The target was the stress response translation initiation inhibitor YciH from Opitutae, possibly a single domain of it: MGRVEIRREKAGRGGKTVTTLQAFATHLPQSQLERLCYDLKKHCACGGTRKERTIELQGDVRERAFAFLLQRGFAPVRSGG

The starting binder was a nanobody (VHH) of 121 residues: QVQLQESGGGLVQPGGSLRLSCAASGRTFSILNMSWFRQAPGKEREFVAVARGGDGPPFYADSVQGRFTVSRDDAKNTVYLQMNSLKPEDTAVYYCAIAQLPSRGSALVYWGQGTQVTVSS

The site on the target included one helical stretch around K42 to C44 and another from R64 to R72, which mixed nonpolar side chains with polar and basic ones. A turn at G73 led into a strand bearing A75, and the target's N-terminal residues, M1 to R3, lay nearby. Numbering here is sequential along each chain rather than by an antibody scheme.

Nothing was measured: all structures and outcomes came from a prediction model. Each round applied one or more mutations to the parent sequence, meaning the best design up to that point. The first parent was the starting nanobody, which the model could not place on the target with confidence.

In round 1, when A97K+L108M was introduced into CDR3, the predicted complex was weaker. A long, charged lysine replaced a small alanine, and a flexible methionine replaced a branched leucine. Neither parent nor variant had a reliable pose, so no contacts could explain the loss, and the pair was dropped.

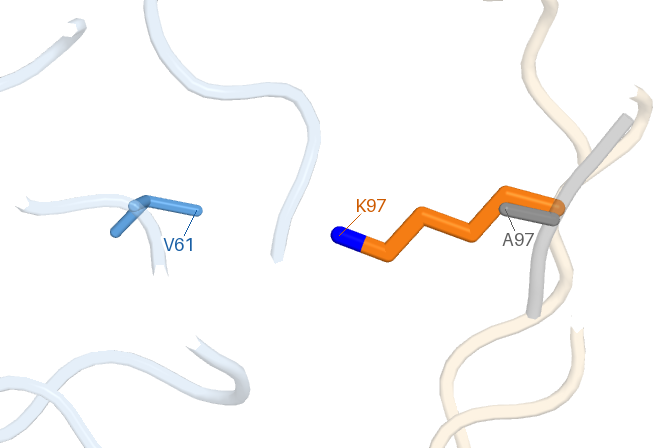
A97K near target V61, with the old binder laid onto the new pose; in the close-ups the old side chain is gray, the new one orange and target residues blue. Here and below, any dashes link polar atoms that lie close in one sampled model; the text follows the consensus of the predictions, so the two can differ.

In round 2, the A107G variant seemed, in the model, to bind less strongly than the parent. Glycine removed a methyl group from CDR3 and probably loosened the loop. With the placement still uncertain, that remained conjecture, and alanine stayed.

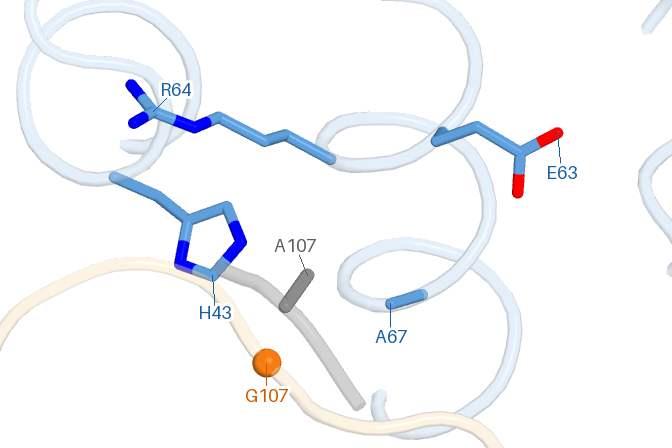
A107G with target H43, E63, R64 and A67.

Round 3 assessed N33M+F59Y+A99W, and this variant was predicted to bind less strongly than the parent. It removed an amide from CDR1, added a hydroxyl to CDR2 and put a bulky indole into CDR3. No dependable pose emerged, the mutations could not be judged separately, and all were discarded.

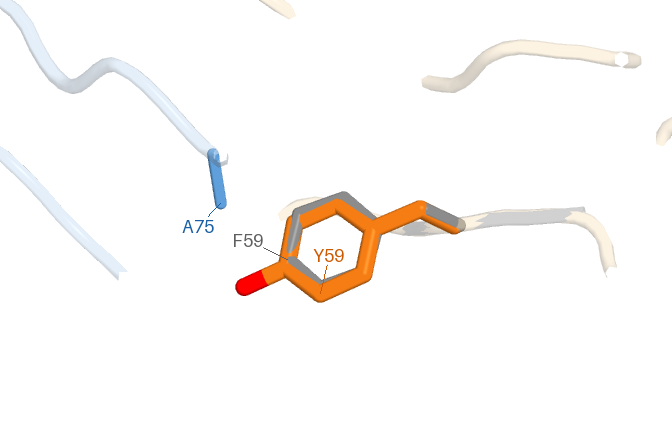
F59Y beside target A75, with the old binder laid onto the new pose.

Modeling in round 4 suggested that, upon A97N, the binder lost affinity. Like the earlier lysine, asparagine put a larger, polar side chain at the base of CDR3. The position may have preferred something small, but there was no settled interface to check this against. The parent was unchanged.

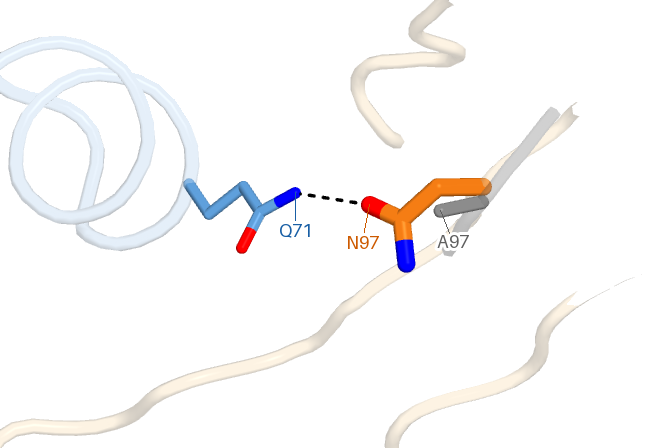
A97N and target Q71, with the old binder laid onto the new pose.

When R104P was introduced in round 5, the predicted complex was far tighter, and the binder took up a defined pose. The new CDR3 proline only brushed target K42, H43 and A45, so its own contacts hardly accounted for the gain. Proline restricts the backbone and may have held the loop in a suitable shape, while losing arginine may have eased repulsion from target K42 and R64. This variant became the parent sequence.

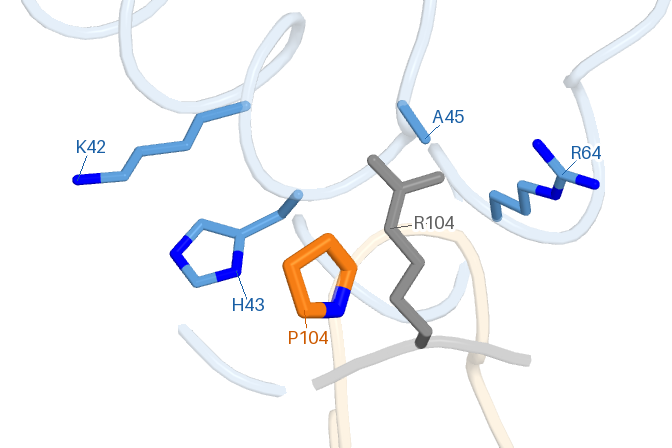
R104P with target K42, H43, A45 and R64.

The A99P+L101T+L108A variant of round 6 appeared to bind far less strongly than this new parent, according to the model. In the parent's CDR3, A99 had packed against target A67, L70 and Q71, L101 had rested on target A67, F68 and Q71, and L108 had grazed target A67. The variant constrained the backbone and shortened both leucines, and it no longer docked reliably. Disrupted packing on the helix was a plausible cause, though no single mutation could be blamed. The set was rejected.

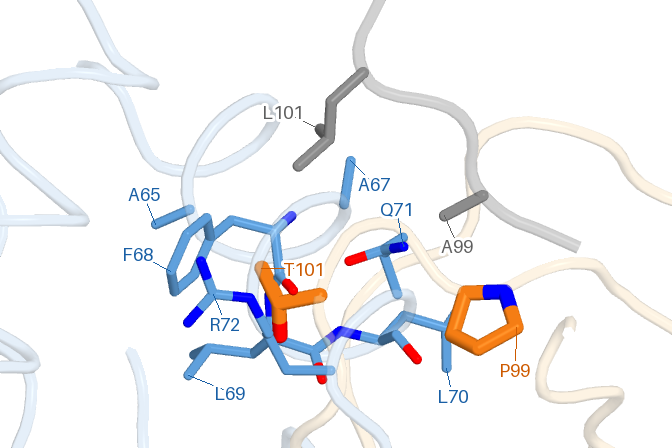
L101T and A99P with target A67, F68, L70, Q71 and neighbors, the variant laid onto the earlier design's pose.

Round 7 examined A107S, for which binding was computed to be weaker than the parent's. Binder A107 had packed against target R64, whereas serine made only glancing contact with target H43, E63, R64 and A67. A plain methyl group probably suited the arginine's hydrocarbon stem better than a hydroxyl did, which would also fit the earlier loss with glycine. Alanine was kept.

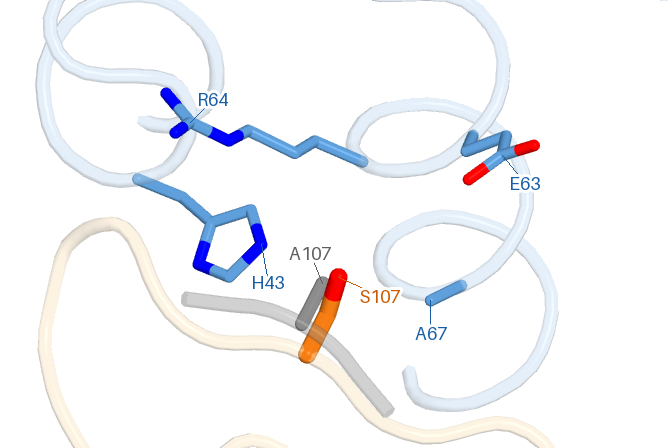
A107S among target H43, E63, R64 and A67.

In round 8, modeling indicated that N33L cost the binder a great deal of affinity. In CDR1, N33 had hydrogen-bonded to the backbone of target Q71 and packed on target G73. Leucine is similar in size but has no polar group in its side chain, and the model lost confidence in the pose. The exposed backbone at the end of the target helix apparently needed a hydrogen-bonding partner, so N33 remained.

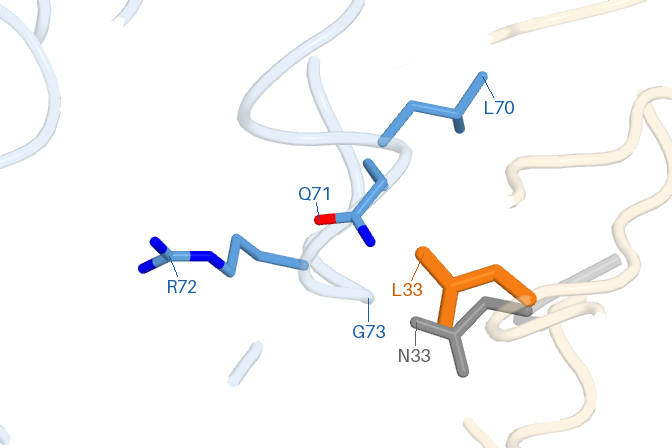
N33L with target L70, Q71, R72 and G73, the variant laid onto the earlier design's pose.

With G105S+V109A in round 9, the modeled complex was much weaker. The backbone of binder G105 had formed hydrogen bonds with the backbone of target H43 and with target R64, while binder V109 had packed on target F66 and A67. The variant had no well-defined placement. Crowding at the glycine, lost nonpolar surface at the valine, or both could have been responsible, and neither mutation was kept.

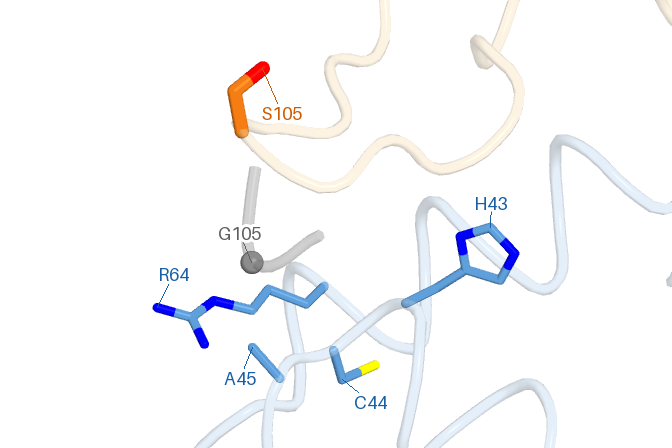
G105S with target H43, C44, A45 and R64, the variant laid onto the earlier design's pose.

In round 10, the V109I variant seemed in the prediction to bind about as strongly as the parent. Isoleucine packed on target F66 and A67 just as valine had. This hydrophobic patch apparently had room for an extra carbon without rewarding it, and the parent kept its valine.

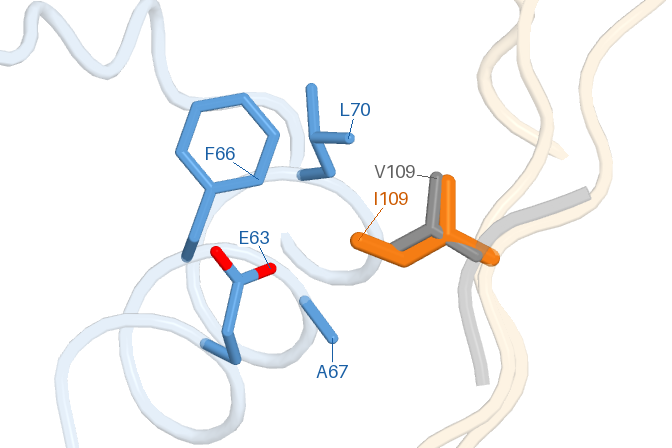
V109I with target E63, F66, A67 and L70.

Round 11 tested A97V+G105Y, and predicted binding fell far below the parent's. Binder A97 had only skimmed target L70, while G105 had supplied the backbone hydrogen bonds to target H43 and R64. With both side chains enlarged, the pose became unreliable. Their separate effects could not be read from this pair, which was discarded.

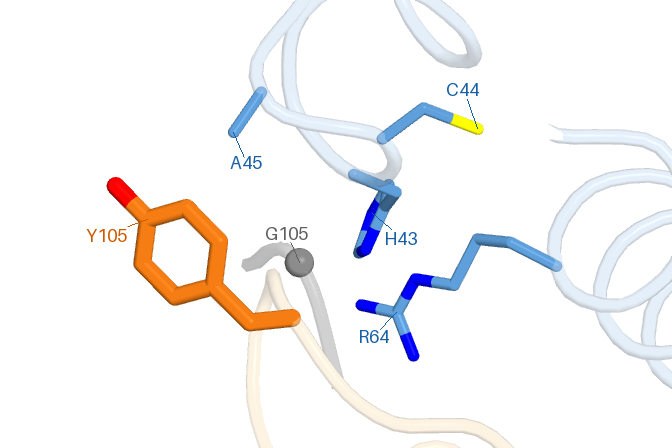
G105Y with target H43, C44, A45 and R64.

Modeling in round 12 suggested that, upon G105Y alone, the binder lost much of its affinity. Tyrosine kept the backbone hydrogen bond to target R64 but lost the one to target H43. That histidine instead gained packing from binder L101 and a hydrogen bond from the backbone of binder P104, without making up the deficit. Glycine, having no side chain, probably allowed a close approach or a loop shape that larger residues could not, consistent with the serine-containing variant too. G105 stayed.

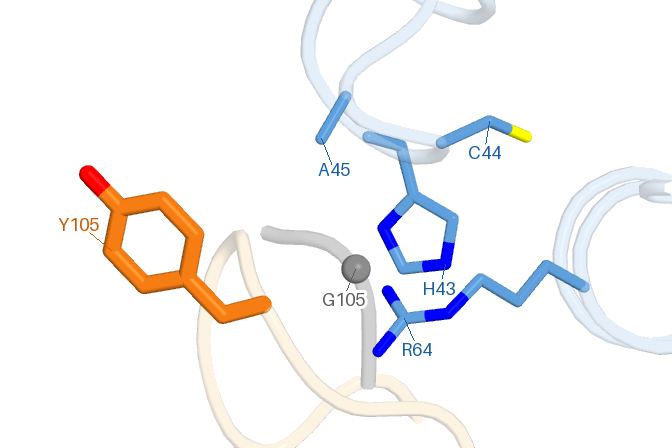
G105Y as a single mutation, with target H43, C44, A45 and R64.

When A99P was introduced by itself in round 13, the computed complex was far weaker. Alanine's packing on target A67, L70 and Q71 gave way to an uncertain pose, so this mutation could have been enough to explain round 6. Proline's ring and missing backbone NH may have distorted a stretch of CDR3 that lay close against the helix. The parent retained A99.

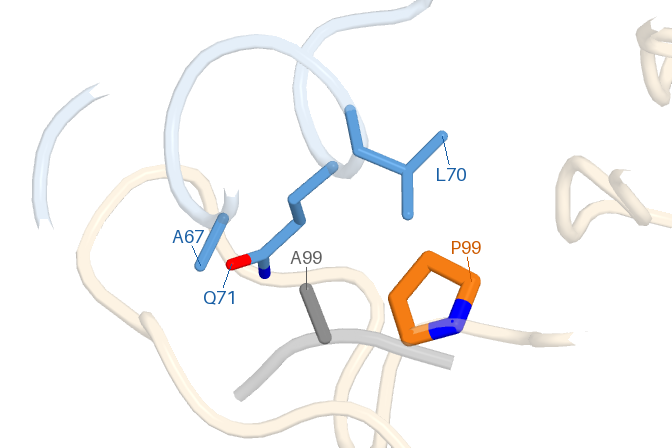
A99P with target A67, L70 and Q71.

The F59D variant in round 14 appeared to have lower predicted affinity than the parent. The CDR2 phenylalanine had packed on target G2 and A75, but aspartate barely reached G2 and lost A75. A broad ring probably covered these small residues better than a short, charged side chain could, even with target R3 nearby. F59 was kept.

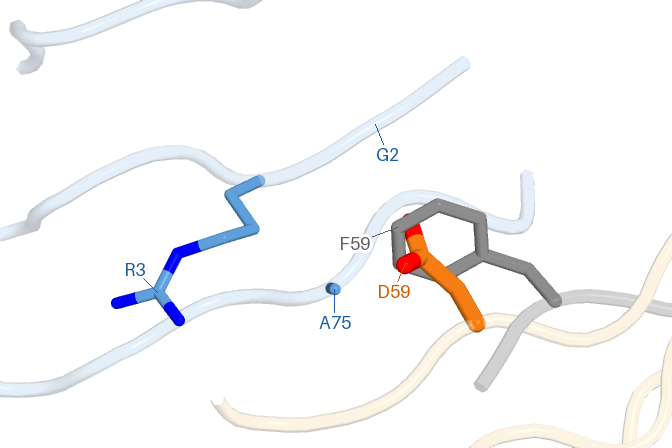
F59D with target G2, R3 and A75.

Round 15 assessed V50N+L101Q, which was expected from the model to bind far less strongly than the parent. In CDR2, V50 had lightly touched target G73, and in CDR3, L101 had packed on target A67, F68 and Q71. Both became polar amides, and the binder no longer settled into a clear pose. Both sets that made position 101 polar had thus fared badly, which suggested a need for hydrophobic packing there, although neither isolated it. The pair was dropped.

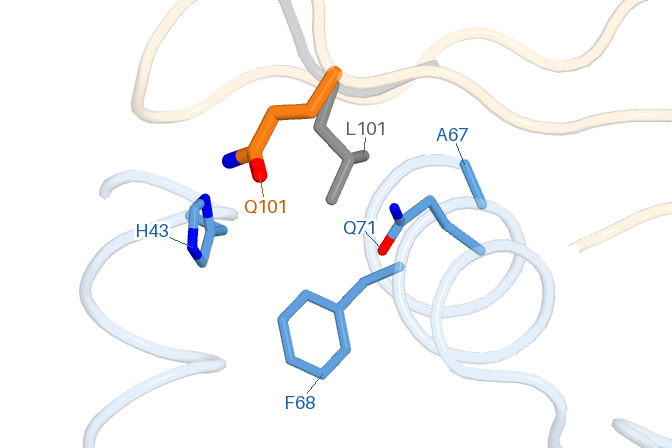
L101Q with target H43, A67, F68 and Q71, the variant laid onto the earlier design's pose.

In round 16, modeling suggested that the binder gained affinity upon F29I+I98L. Position 29 in CDR1 had no persistent target contact before or after, and position 98 in CDR3 went from none to a faint touch on target L70. These contacts explained little, and the benefit may have come from packing within the nanobody. Both mutations entered the parent sequence together.

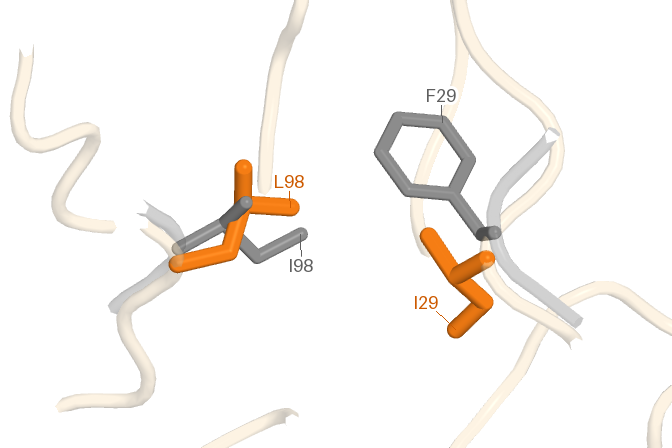
I98L and F29I, with no target residue close enough to be drawn.

When G53K+Q100E+L108K was introduced in round 17, the predicted complex was tighter. None of these positions had held a steady target contact in the current parent. K53 in CDR2 still had none, while in CDR3, E100 grazed target Q71 and K108 grazed target A67. The unmutated binder residue R52 gained a hydrogen bond to the backbone of target M1. A small adjustment of CDR2 may have contributed, but no one mutation could take the credit, and all three were carried forward.

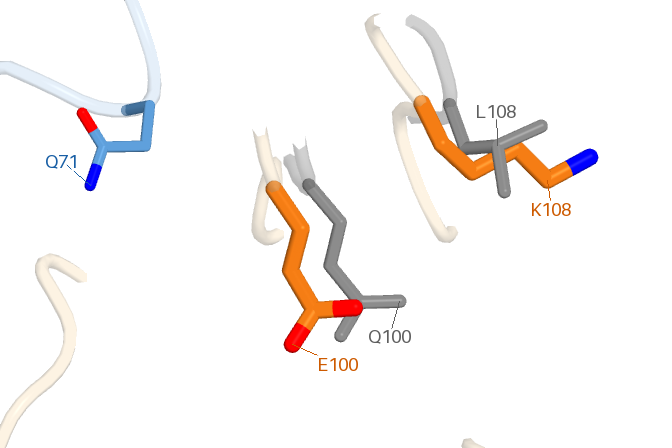
L108K and Q100E with target Q71.

That variant was the best design overall, carrying F29I+G53K+I98L+Q100E+R104P+L108K. It was predicted to bind far better than the starting nanobody, with moderate confidence in its interface: QVQLQESGGGLVQPGGSLRLSCAASGRTISILNMSWFRQAPGKEREFVAVARKGDGPPFYADSVQGRFTVSRDDAKNTVYLQMNSLKPEDTAVYYCALAELPSPGSAKVYWGQGTQVTVSS

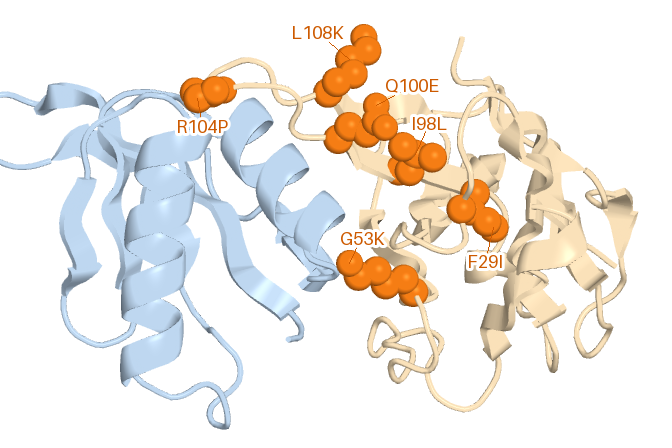
The whole final complex, with the target pale blue, the binder pale orange and the side chains that differ from the start as orange spheres.

For this target, the predictions favored nonpolar cover over the helix face formed by F66, A67, F68, L70 and Q71. The binder supplied it with a small A99, an aliphatic L101 and valine or isoleucine at 109, joined by framework F37 and W111, which were never varied. Binder F59 covered target G2, R3 and A75, with framework F47 also on A75. The hydrogen bonds went to the target's backbone: from binder N33 to Q71, from binder R52 to M1 and G73, and from the backbone of binder G105 to H43.

Within CDR3, the predictions favored proline at 104, glycine at 105 and alanine at 107, and accepted added charges at the fringe of the interface. They argued against proline at 99, bulk at 105, leucine in place of the amide at 33, and aspartate in place of the ring at 59. Less certainly, they also disfavored polar residues at 101 and larger ones at 97.